Engineer: The target is a bacterial gamma-glutamylcyclotransferase family protein: MENQFLIFVYGTLRRSRGNHQLLKDAHYYGLGATKDRYAMYISGGYPYVTSSESRYQIVGELYGVDGETLEKLDKMEGHPHYYARKEVPVIVEAVEYSAWLYLRDPHGLLMATGDYNDAVHVK

The starting antibody Fv, numbered sequentially along each chain, is: VH: QVQLVQSGAEVKKPGASVKVSCKASGYISKYDYINWMRQAPGQGLEWMGWILPYDGYKKYADKFQGRVTFTLDTSISTAYMELSRLRSDDTAVYYCARIAILEPEPNYWGQGTLVTVSS VL: DVVMTQSPLSLPVTLGQPASISCRSSQSPNPYNIKATMHWYLQKPGQSPQLLIYKTSDLASGVPDRFSGSGSGTDFTLKISRVEAEDVGVYYCMQLWPGRRTFGQGTKLEIK

Here is the predicted structure of the unmutated complex.
Amino acid sequence: MENQFLIFVYGTLRRSRGNHQLLKDAHYYGLGATKDRYAMYISGGYPYVTSSESRYQIVGELYGVDGETLEKLDKMEGHPHYYARKEVPVIVEAVEYSAWLYLRDPHGLLMATGDYNDAVHVK
Amino acid sequence: QVQLVQSGAEVKKPGASVKVSCKASGYISKYDYINWMRQAPGQGLEWMGWILPYDGYKKYADKFQGRVTFTLDTSISTAYMELSRLRSDDTAVYYCARIAILEPEPNYWGQGTLVTVSS
Amino acid sequence: DVVMTQSPLSLPVTLGQPASISCRSSQSPNPYNIKATMHWYLQKPGQSPQLLIYKTSDLASGVPDRFSGSGSGTDFTLKISRVEAEDVGVYYCMQLWPGRRTFGQGTKLEIK
């Protein structure tokens, strides 16, 4: 609890998505969005959020995790070799948090919105 | 510009339930947290919790856990708050308010619904 | 529990004079890794509360610039540079916390 890390997840770690089980013990803070604008790309069902373009806020979910869980997430995301996570401002129900966001180089097709569920929500 | 219109005043006996509605003049966005507050006569404001249309996520303030239920009917842009096992100290004006997550905008409050609980 | 202490609770002011209202939180935001923020509401007689200031210092739409907000950590202040008759009502601060919101007791502003 005292060593909790805040992480903002926007893709396969979200509720009802394939990797969400990695957050089974995490404290859920709610749905929110990044304060700043980014761009999201999709390839093979995986989202890629980049800070190199400022298009829209990224919709995601805020969780508190322990260091063990953060290490598992870092391994899954390829941090730091593939890309680095950064602490960024996120807004959840009008409260601003400083939370970790995994950033990646663009790969695949550009999303029209910053909500991954818009790309994977089939009718 | 956005208005929230609440249902009319109600008089209830102790032990009953009350359900207050809160209708948005436009669309309830799936990204809008709908908050509920109350204000007892001559008292300050008290937060009761929220519901999010995106996935039905609810948070109830500890004081109301177990007695309050928030629901939505998105087809008519209406949120509901139901408070059960009413007591005389539940007499208050009940308010709804909305807060968007994507663009920080001033939140708007409904006009309030007076619920009077008396024996 | 988080307690918001608002002062003064009663604020008689002469028209045209400045007014200042303070709110203090019993809890620091540092343990929550949040930016300390305060919203301010005005409830005019017979009306629902209306947002004046959000995120500590941002004026809500339609709010005159004689209103200002400041503060950080546990201490926040609302100022009115020149009180007008339409400013009468009860002012509430509210601080946002993870999973809850806490209102101050209110400050009744009256013209003396």
């Amino acid at each position: 609890m005292e060593n909790q890390f805040l992480i903002f997840v926007y893709g396969t770690l979200r509720r009802s998505r394939g990797n969400h089980q990695l957050l089974k013990d995490a404290h859920y803070y709610g749905l929110g969005a990044t304060k700043d604008r980014y761009a999201m790309y999709i390839s093979g069902g995986y989202p890629y959020v980049t800070s190199s373009e400022s298009r829209y806020q990224i919709v995601g979910e805020l969780y508190g995790v322990d260091g063990e869980t953060l290490e598992k997430l870092d391994k899954m995301e390829g941090h730091p070799h593939y890309y680095a996570r950064k602490e960024v401002p996120v807004i959840v129900e009008a409260v601003e948090y400083s939370a970790w966001l995994y950033l990646r180089d663009p790969h695949g097709l550009l999303m029209a919105t910053g909500d991954y569920n818009d790309a994977v929500h089939v009718k | 510009q956005v208005q929230l219109v609440q249902s009319g005043a109600e008089v209830k006996k102790p032990g009953a339930s009350v359900k207050v509605s809160c209708k948005a003049s436009g669309y309830i966005s799936k990204y809008d947290y709908i908050n509920w507050m109350r204000q007892a006569p001559g008292q300050g404001l008290e937060w009761m919790g929220w519901i999010l249309p995106y996935d039905g996520y609810k948070k109830y303030a500890d004081k109301f856990q177990g007695r309050v239920t928030f629901t939505l009917d998105t087809s008519i842009s209406t949120a509901y708050m139901e408070l059960s096992r009413l007591r005389s100290d539940d007499t208050a004006v009940y308010y709804c308010a909305r807060i968007a997550i994507l663009e920080p905008e001033p939140n708007y409050w409904g006009q309030g619904t007076l619920v009077t609980v008396s024996s | 529990d988080v307690v918001m202490t608002q002062s003064p609770l009663s604020l008689p002011v002469t028209l045209g004079q400045p007014a200042s209202i303070s709110c203090r939180s019993s809890q620091s935001p540092n343990p929550y890794n949040i930016k300390a923020t305060m919203h301010w509401y005005l409830q005019k007689p017979g009306q629902s509360p209306q947002l004046l200031i959000y995120k500590t210092s941002d004026l809500a739409s339609g709010v005159p610039d004689r209103f200002s907000g400041s503060g950080s950590g546990t201490d926040f202040t609302l100022k009115i540079s020149r009180v007008e008759a339409e400013d009468v009502g009860v002012y509430y601060c509210m601080q946002l916390w993870p999973g809850r919101r806490t209102f101050g007791q209110g400050t009744k502003l009256e013209i003396k």

Analyst: Every structure and every effect on binding here is a computed prediction, not a measurement.

Engineer: With H: and L: marking the heavy and light chains, and target residues unprefixed, does H:Y31L undermine what the starting design already does well?

Analyst: Yes, it is predicted to undermine it. This CDR-H1 tyrosine rests against V59 and hydrogen bonds to D115. Leucine is shorter, has no hydroxyl, and settles against the target's L31 instead. H:K30 also loses its salt bridge with D118, and H:Y54 its packing against D115, so the tyrosine may help seat its neighbours on this acidic patch. The starting design remains the running best.

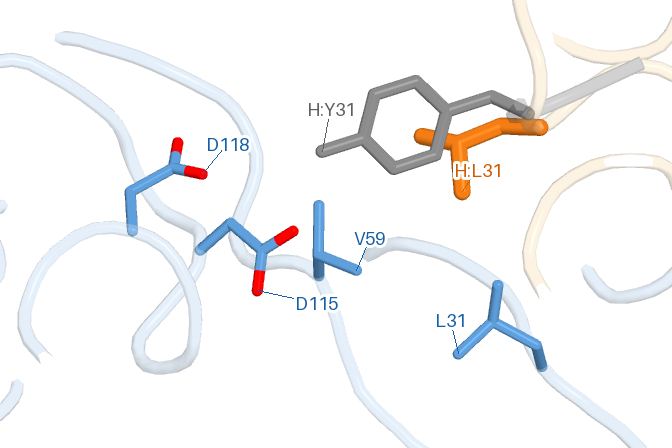
H:Y31L, with the old side chain in gray, the new one in orange, and target residues L31, V59, D115 and D118 in blue. Here and below, any dashes link polar atoms that lie close in one sampled model; some don't hold up in repeat predictions, and the text doesn't count them.

Engineer: With L:N33R, is binding tightened or loosened?

Analyst: Seemingly neither, as modelled, and the mutation is not kept. In CDR-L1, the asparagine's backbone hydrogen bonds to the backbone of S98, whereas arginine finds no lasting contact. That suggests this bond is dispensable.

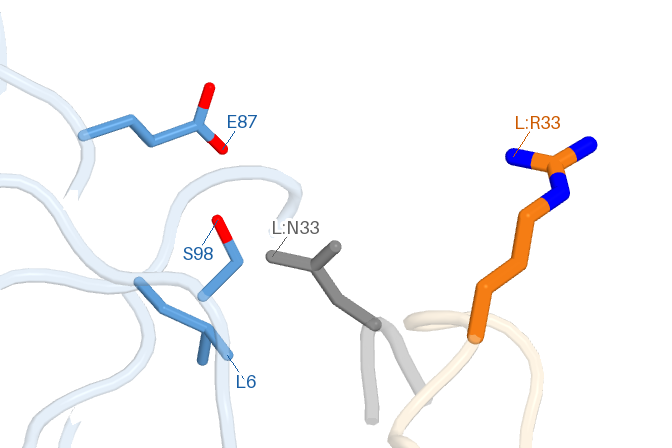
L:N33R, with target residues L6, E87 and S98.

Engineer: What happens to binding in the H:Y57E/L:L96H mutant?

Analyst: It is expected to stay put. In CDR-H2, H:Y57E trades ring packing against Y28 for a salt bridge with R15. In CDR-L3, L:L96H keeps V95, lets go of A94 and hydrogen bonds to the E93 backbone. Meanwhile H:N35 loses its hydrogen bond to E93, and L:P98 its contact with Y97. Gains and losses may cancel, and neither mutation is carried forward.

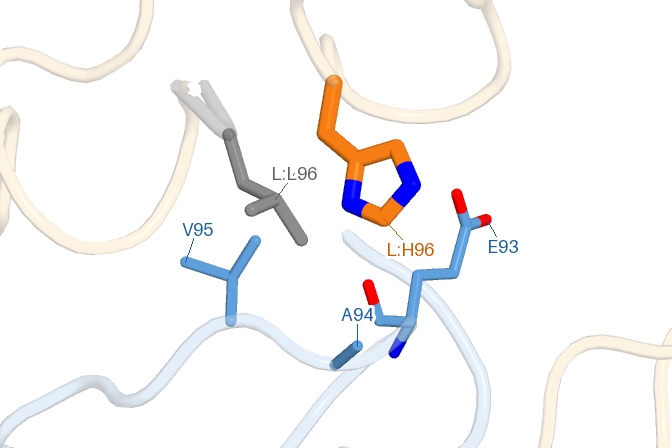
L:L96H, with target residues E93, A94 and V95.

Engineer: Relative to the running best, is H:I101L/L:Y32G a tighter or a looser binder?

Analyst: Tighter, by prediction, and it becomes the running best. In CDR-H3, H:I101 lies against the target's L31 and G32. Leucine, which branches farther from the backbone, keeps both and also reaches A33. In CDR-L1, L:Y32 only grazes L6 and Y97, and glycine holds no contact there. The H:N35 hydrogen bond to E93 drops out. A better-fitting leucine could explain the gain, but so could removing a bulky, little-used ring, and the pair cannot be separated.

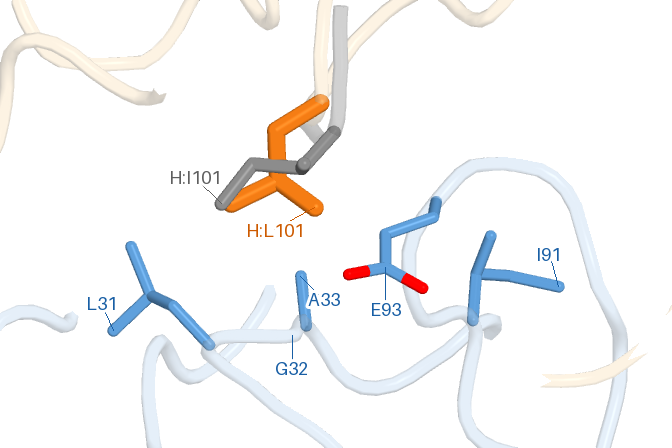
H:I101L, with target residues L31, G32, A33, I91 and E93.

Engineer: Does adding H:L102F give a mutant that outperforms the running best?

Analyst: Yes, it is computed to outperform it. At this CDR-H3 position, leucine meets only Q57, while the broader phenylalanine ring spans A33, Q57 and V59, plausibly covering more nonpolar surface. H:Y31 now packs against D115, H:Y57 reaches G30, and H:N35 regains its bond to E93, although H:L101 slips off L31. The running best now carries H:I101L/H:L102F/L:Y32G.

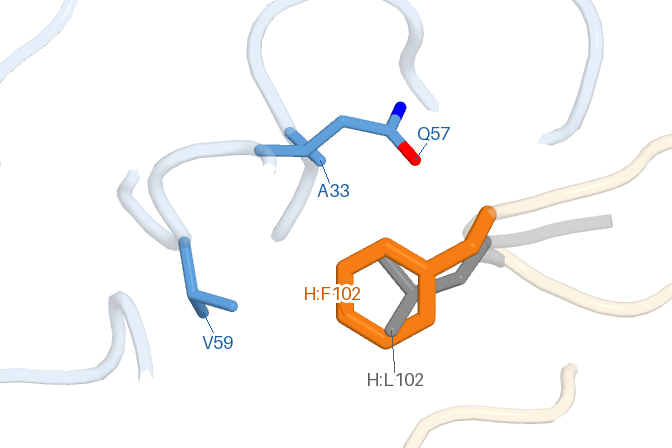
H:L102F, with target residues A33, Q57 and V59.

Engineer: How would H:K30R change engagement with the target?

Analyst: Predicted engagement is about unchanged, so lysine stays. This CDR-H1 lysine forms a salt bridge with D118, and arginine's wider charged group reaches D115 as well. H:Y31 loses its packing against D115, while L:K55 no longer sits near the like-charged K35 of the target. Either positive side chain seems to serve.

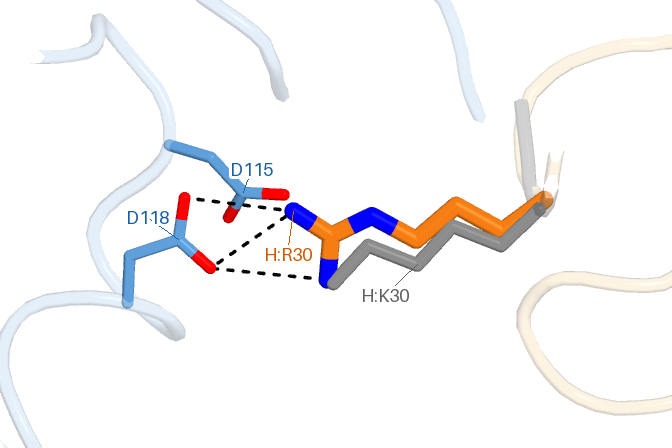
H:K30R, with target residues D115 and D118.

Engineer: Does H:Y31L/H:Y57E undermine what the running best does well?

Analyst: Yes, severely, according to the prediction, and the pair is dropped. It removes the tyrosine that engages V59 and D115 along with the one lying against Y28 and G30. The mutant cannot be placed reliably on the target, so there are no new contacts to interpret.

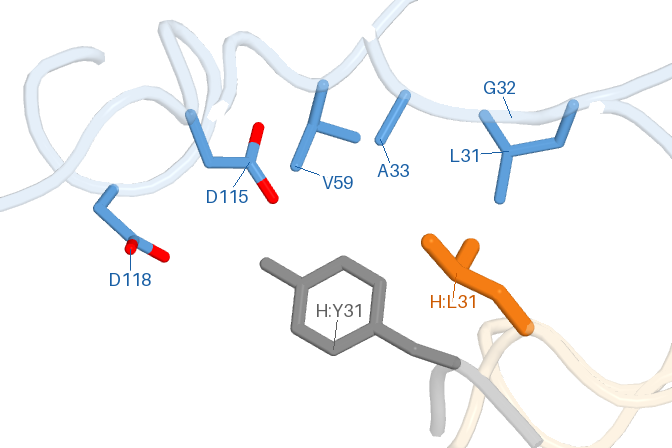
H:Y31L from H:Y31L/H:Y57E, with target residues including L31, V59, D115 and D118.

Engineer: With L:N33W, is binding tightened or loosened?

Analyst: Neither, by the look of the prediction, so asparagine stays. In the running best, L:N33 touches L6 and pairs with the S98 backbone. Tryptophan preserves both and adds Y29 and Y97, while H:Y57 loses G30. With arginine also making little difference earlier, this position appears tolerant.

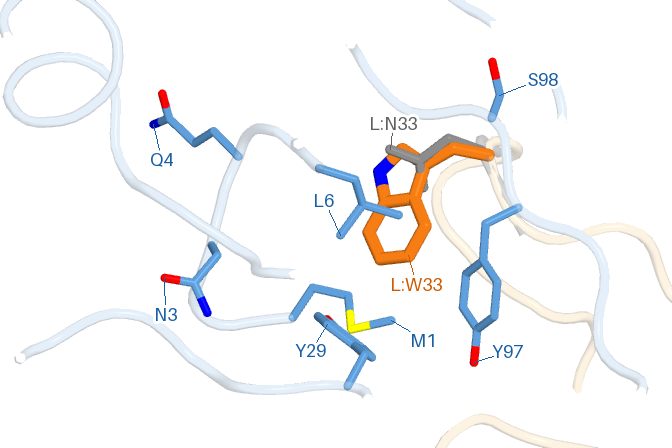
L:N33W, with target residues including L6, Y29, Y97 and S98.

Engineer: What happens to binding with H:Y31F?

Analyst: It is predicted to go down, so tyrosine stays. Phenylalanine keeps the ring against V59 and picks up the target's L31, but loses both the hydrogen bond and the packing with D115. H:Y57 also loses G30. Since the mutation removes only the hydroxyl, that group's bond to the aspartate probably matters.

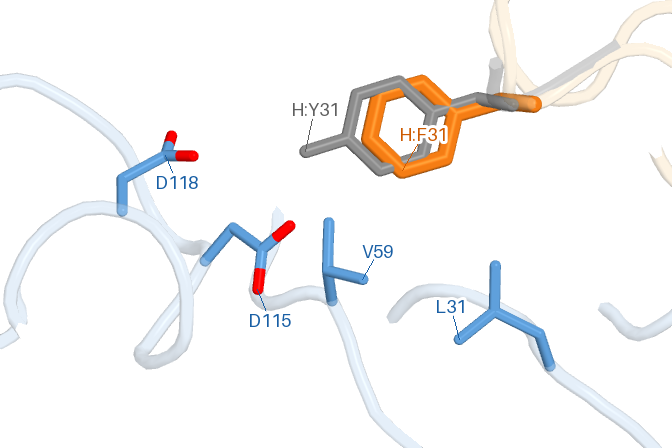
H:Y31F, with target residues L31, V59, D115 and D118.

Engineer: Is H:Y31L/H:Y57D a tighter or a looser binder than the running best?

Analyst: Far looser, as computed, and it is set aside. The tyrosines that meet V59, D115, Y28 and G30 give way to a leucine and a short acidic side chain. No trustworthy bound arrangement emerges, so contacts cannot show how the loss divides between them.

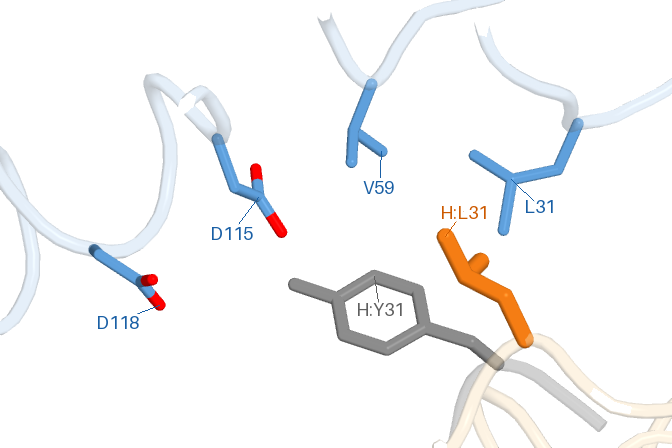
H:Y31L from H:Y31L/H:Y57D, with target residues L31, V59, D115 and D118.

Engineer: Does H:Y31L alone, now made on the running best, outperform it?

Analyst: No, it is predicted to underperform by a wide margin and is not kept. Leucine still touches V59 but gives up D115 entirely. The H:K30 salt bridge with D118 goes too, as do the contacts of H:Y57 with G30 and H:F102 with V59. A large drop therefore needs no change at H:Y57. Phenylalanine costs less, which suggests that the ring contributes as well as the hydroxyl.

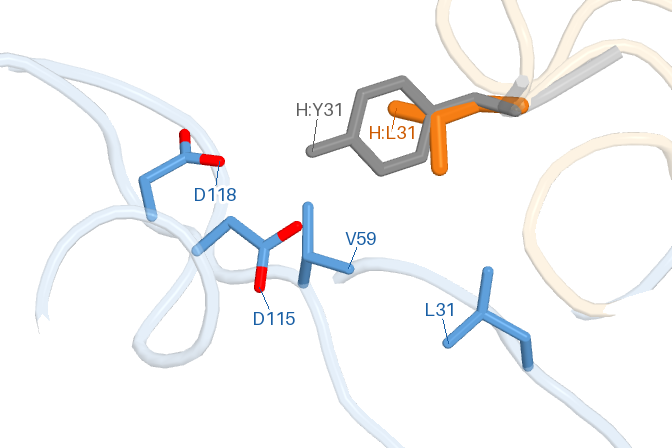
H:Y31L, with target residues L31, V59, D115 and D118.

Engineer: How would H:Y57E/L:T37P change engagement?

Analyst: It weakens the modelled engagement, so the running best stands. Glutamate exchanges packing against Y28 and G30 for a salt bridge with R15. In CDR-L1, threonine just brushes A94, whereas proline rests on V95. H:W50 and the L:G99 backbone gain hydrogen bonds to E93 as H:N35 loses its own, and packing fades between H:Y31 and D115 and between L:N33 and L6. The salt bridge may not repay the lost ring, or proline may constrain its loop, but neither mutation is seen alone.

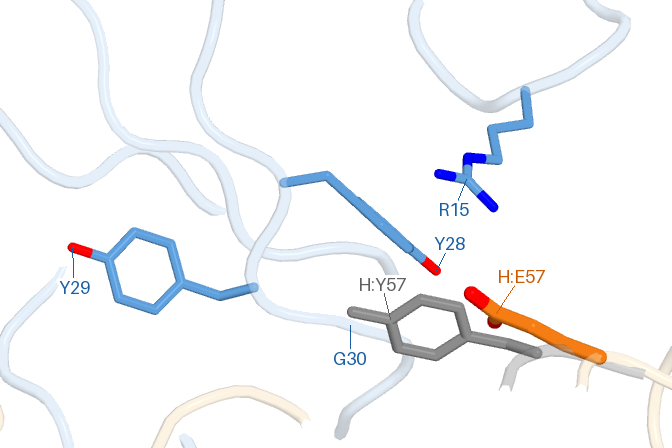
H:Y57E, with target residues R15, Y28, Y29 and G30.

Engineer: Does L:R100Q undermine the running best?

Analyst: No, it is expected to keep pace, though it is not adopted. Neither arginine nor glutamine holds a contact with the target from this CDR-L3 position, which probably explains why the charge matters little. H:Y57 loses G30 and H:F102 loses A33 without evident cost.

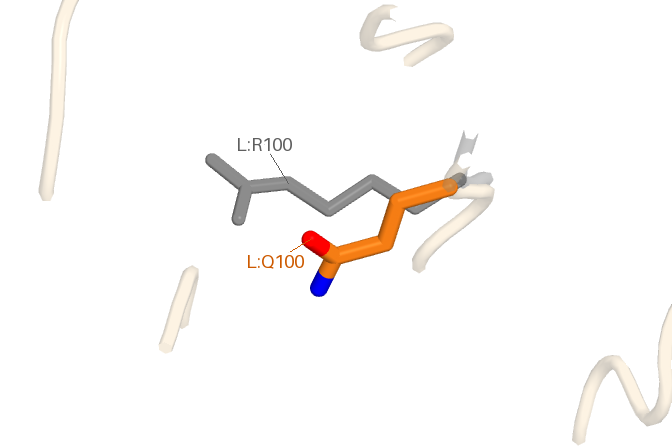
L:R100Q, with no target residue near enough to be drawn.

Engineer: With H:Y31L/L:A36S, is binding tightened or loosened?

Analyst: Greatly loosened, in the prediction, and neither mutation is kept. Leucine again retains V59 and loses D115, H:K30 parts from D118, and H:Y57 from G30. L:K35 no longer lies near the target's K35, but that brings no rescue. Neither alanine nor serine at the CDR-L1 site engages the target steadily. H:Y31L alone also gives a large drop, so it is the likely cause.

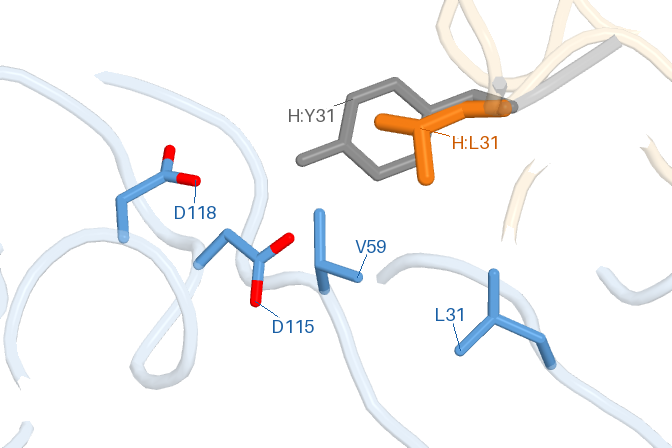
H:Y31L from H:Y31L/L:A36S, with target residues L31, V59, D115 and D118.

Engineer: Which design is best overall?

Analyst: H:I101L/H:L102F/L:Y32G is predicted to bind far better than the start, with moderate confidence in its interface. Its sequence is: VH: QVQLVQSGAEVKKPGASVKVSCKASGYISKYDYINWMRQAPGQGLEWMGWILPYDGYKKYADKFQGRVTFTLDTSISTAYMELSRLRSDDTAVYYCARIALFEPEPNYWGQGTLVTVSS VL: DVVMTQSPLSLPVTLGQPASISCRSSQSPNPGNIKATMHWYLQKPGQSPQLLIYKTSDLASGVPDRFSGSGSGTDFTLKISRVEAEDVGVYYCMQLWPGRRTFGQGTKLEIK

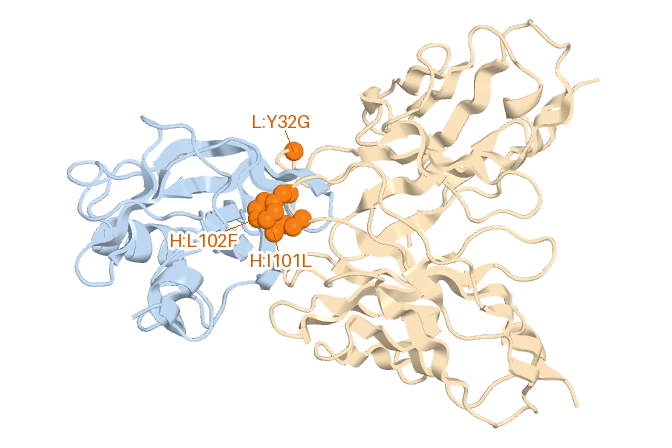
The final complex, with the target in pale blue, the binder in pale orange, and the side chains changed by H:I101L/H:L102F/L:Y32G as orange spheres.

Engineer: What does this target want from a binder?

Analyst: The predictions favor tyrosine at H:Y31, with its ring on V59 and its hydroxyl toward D115, beside lysine or arginine at H:K30 facing D118. They also favor hydrophobic CDR-H3 side chains: an aromatic H:F102 across A33, Q57 and V59, and H:L101 over G32 and A33, though the leucine's benefit is seen only together with L:Y32G.

Other modelled contacts are untested by mutation. H:Y54 hydrogen bonds to R14, D115 and N117, and H:D55 pairs with R15. The aromatic H:Y33 and H:W50, polar H:N35 and positive L:R101 surround E93.

L:N33 and L:R100 tolerate the replacements tried, and extra salt bridges or contacts do not reliably raise predicted affinity. Acidic replacements for H:Y57 bring no gain in any pairing tried, so its ring against Y28 is the safer choice. Above all, the predictions argue against replacing H:Y31 with phenylalanine, and more strongly still with leucine.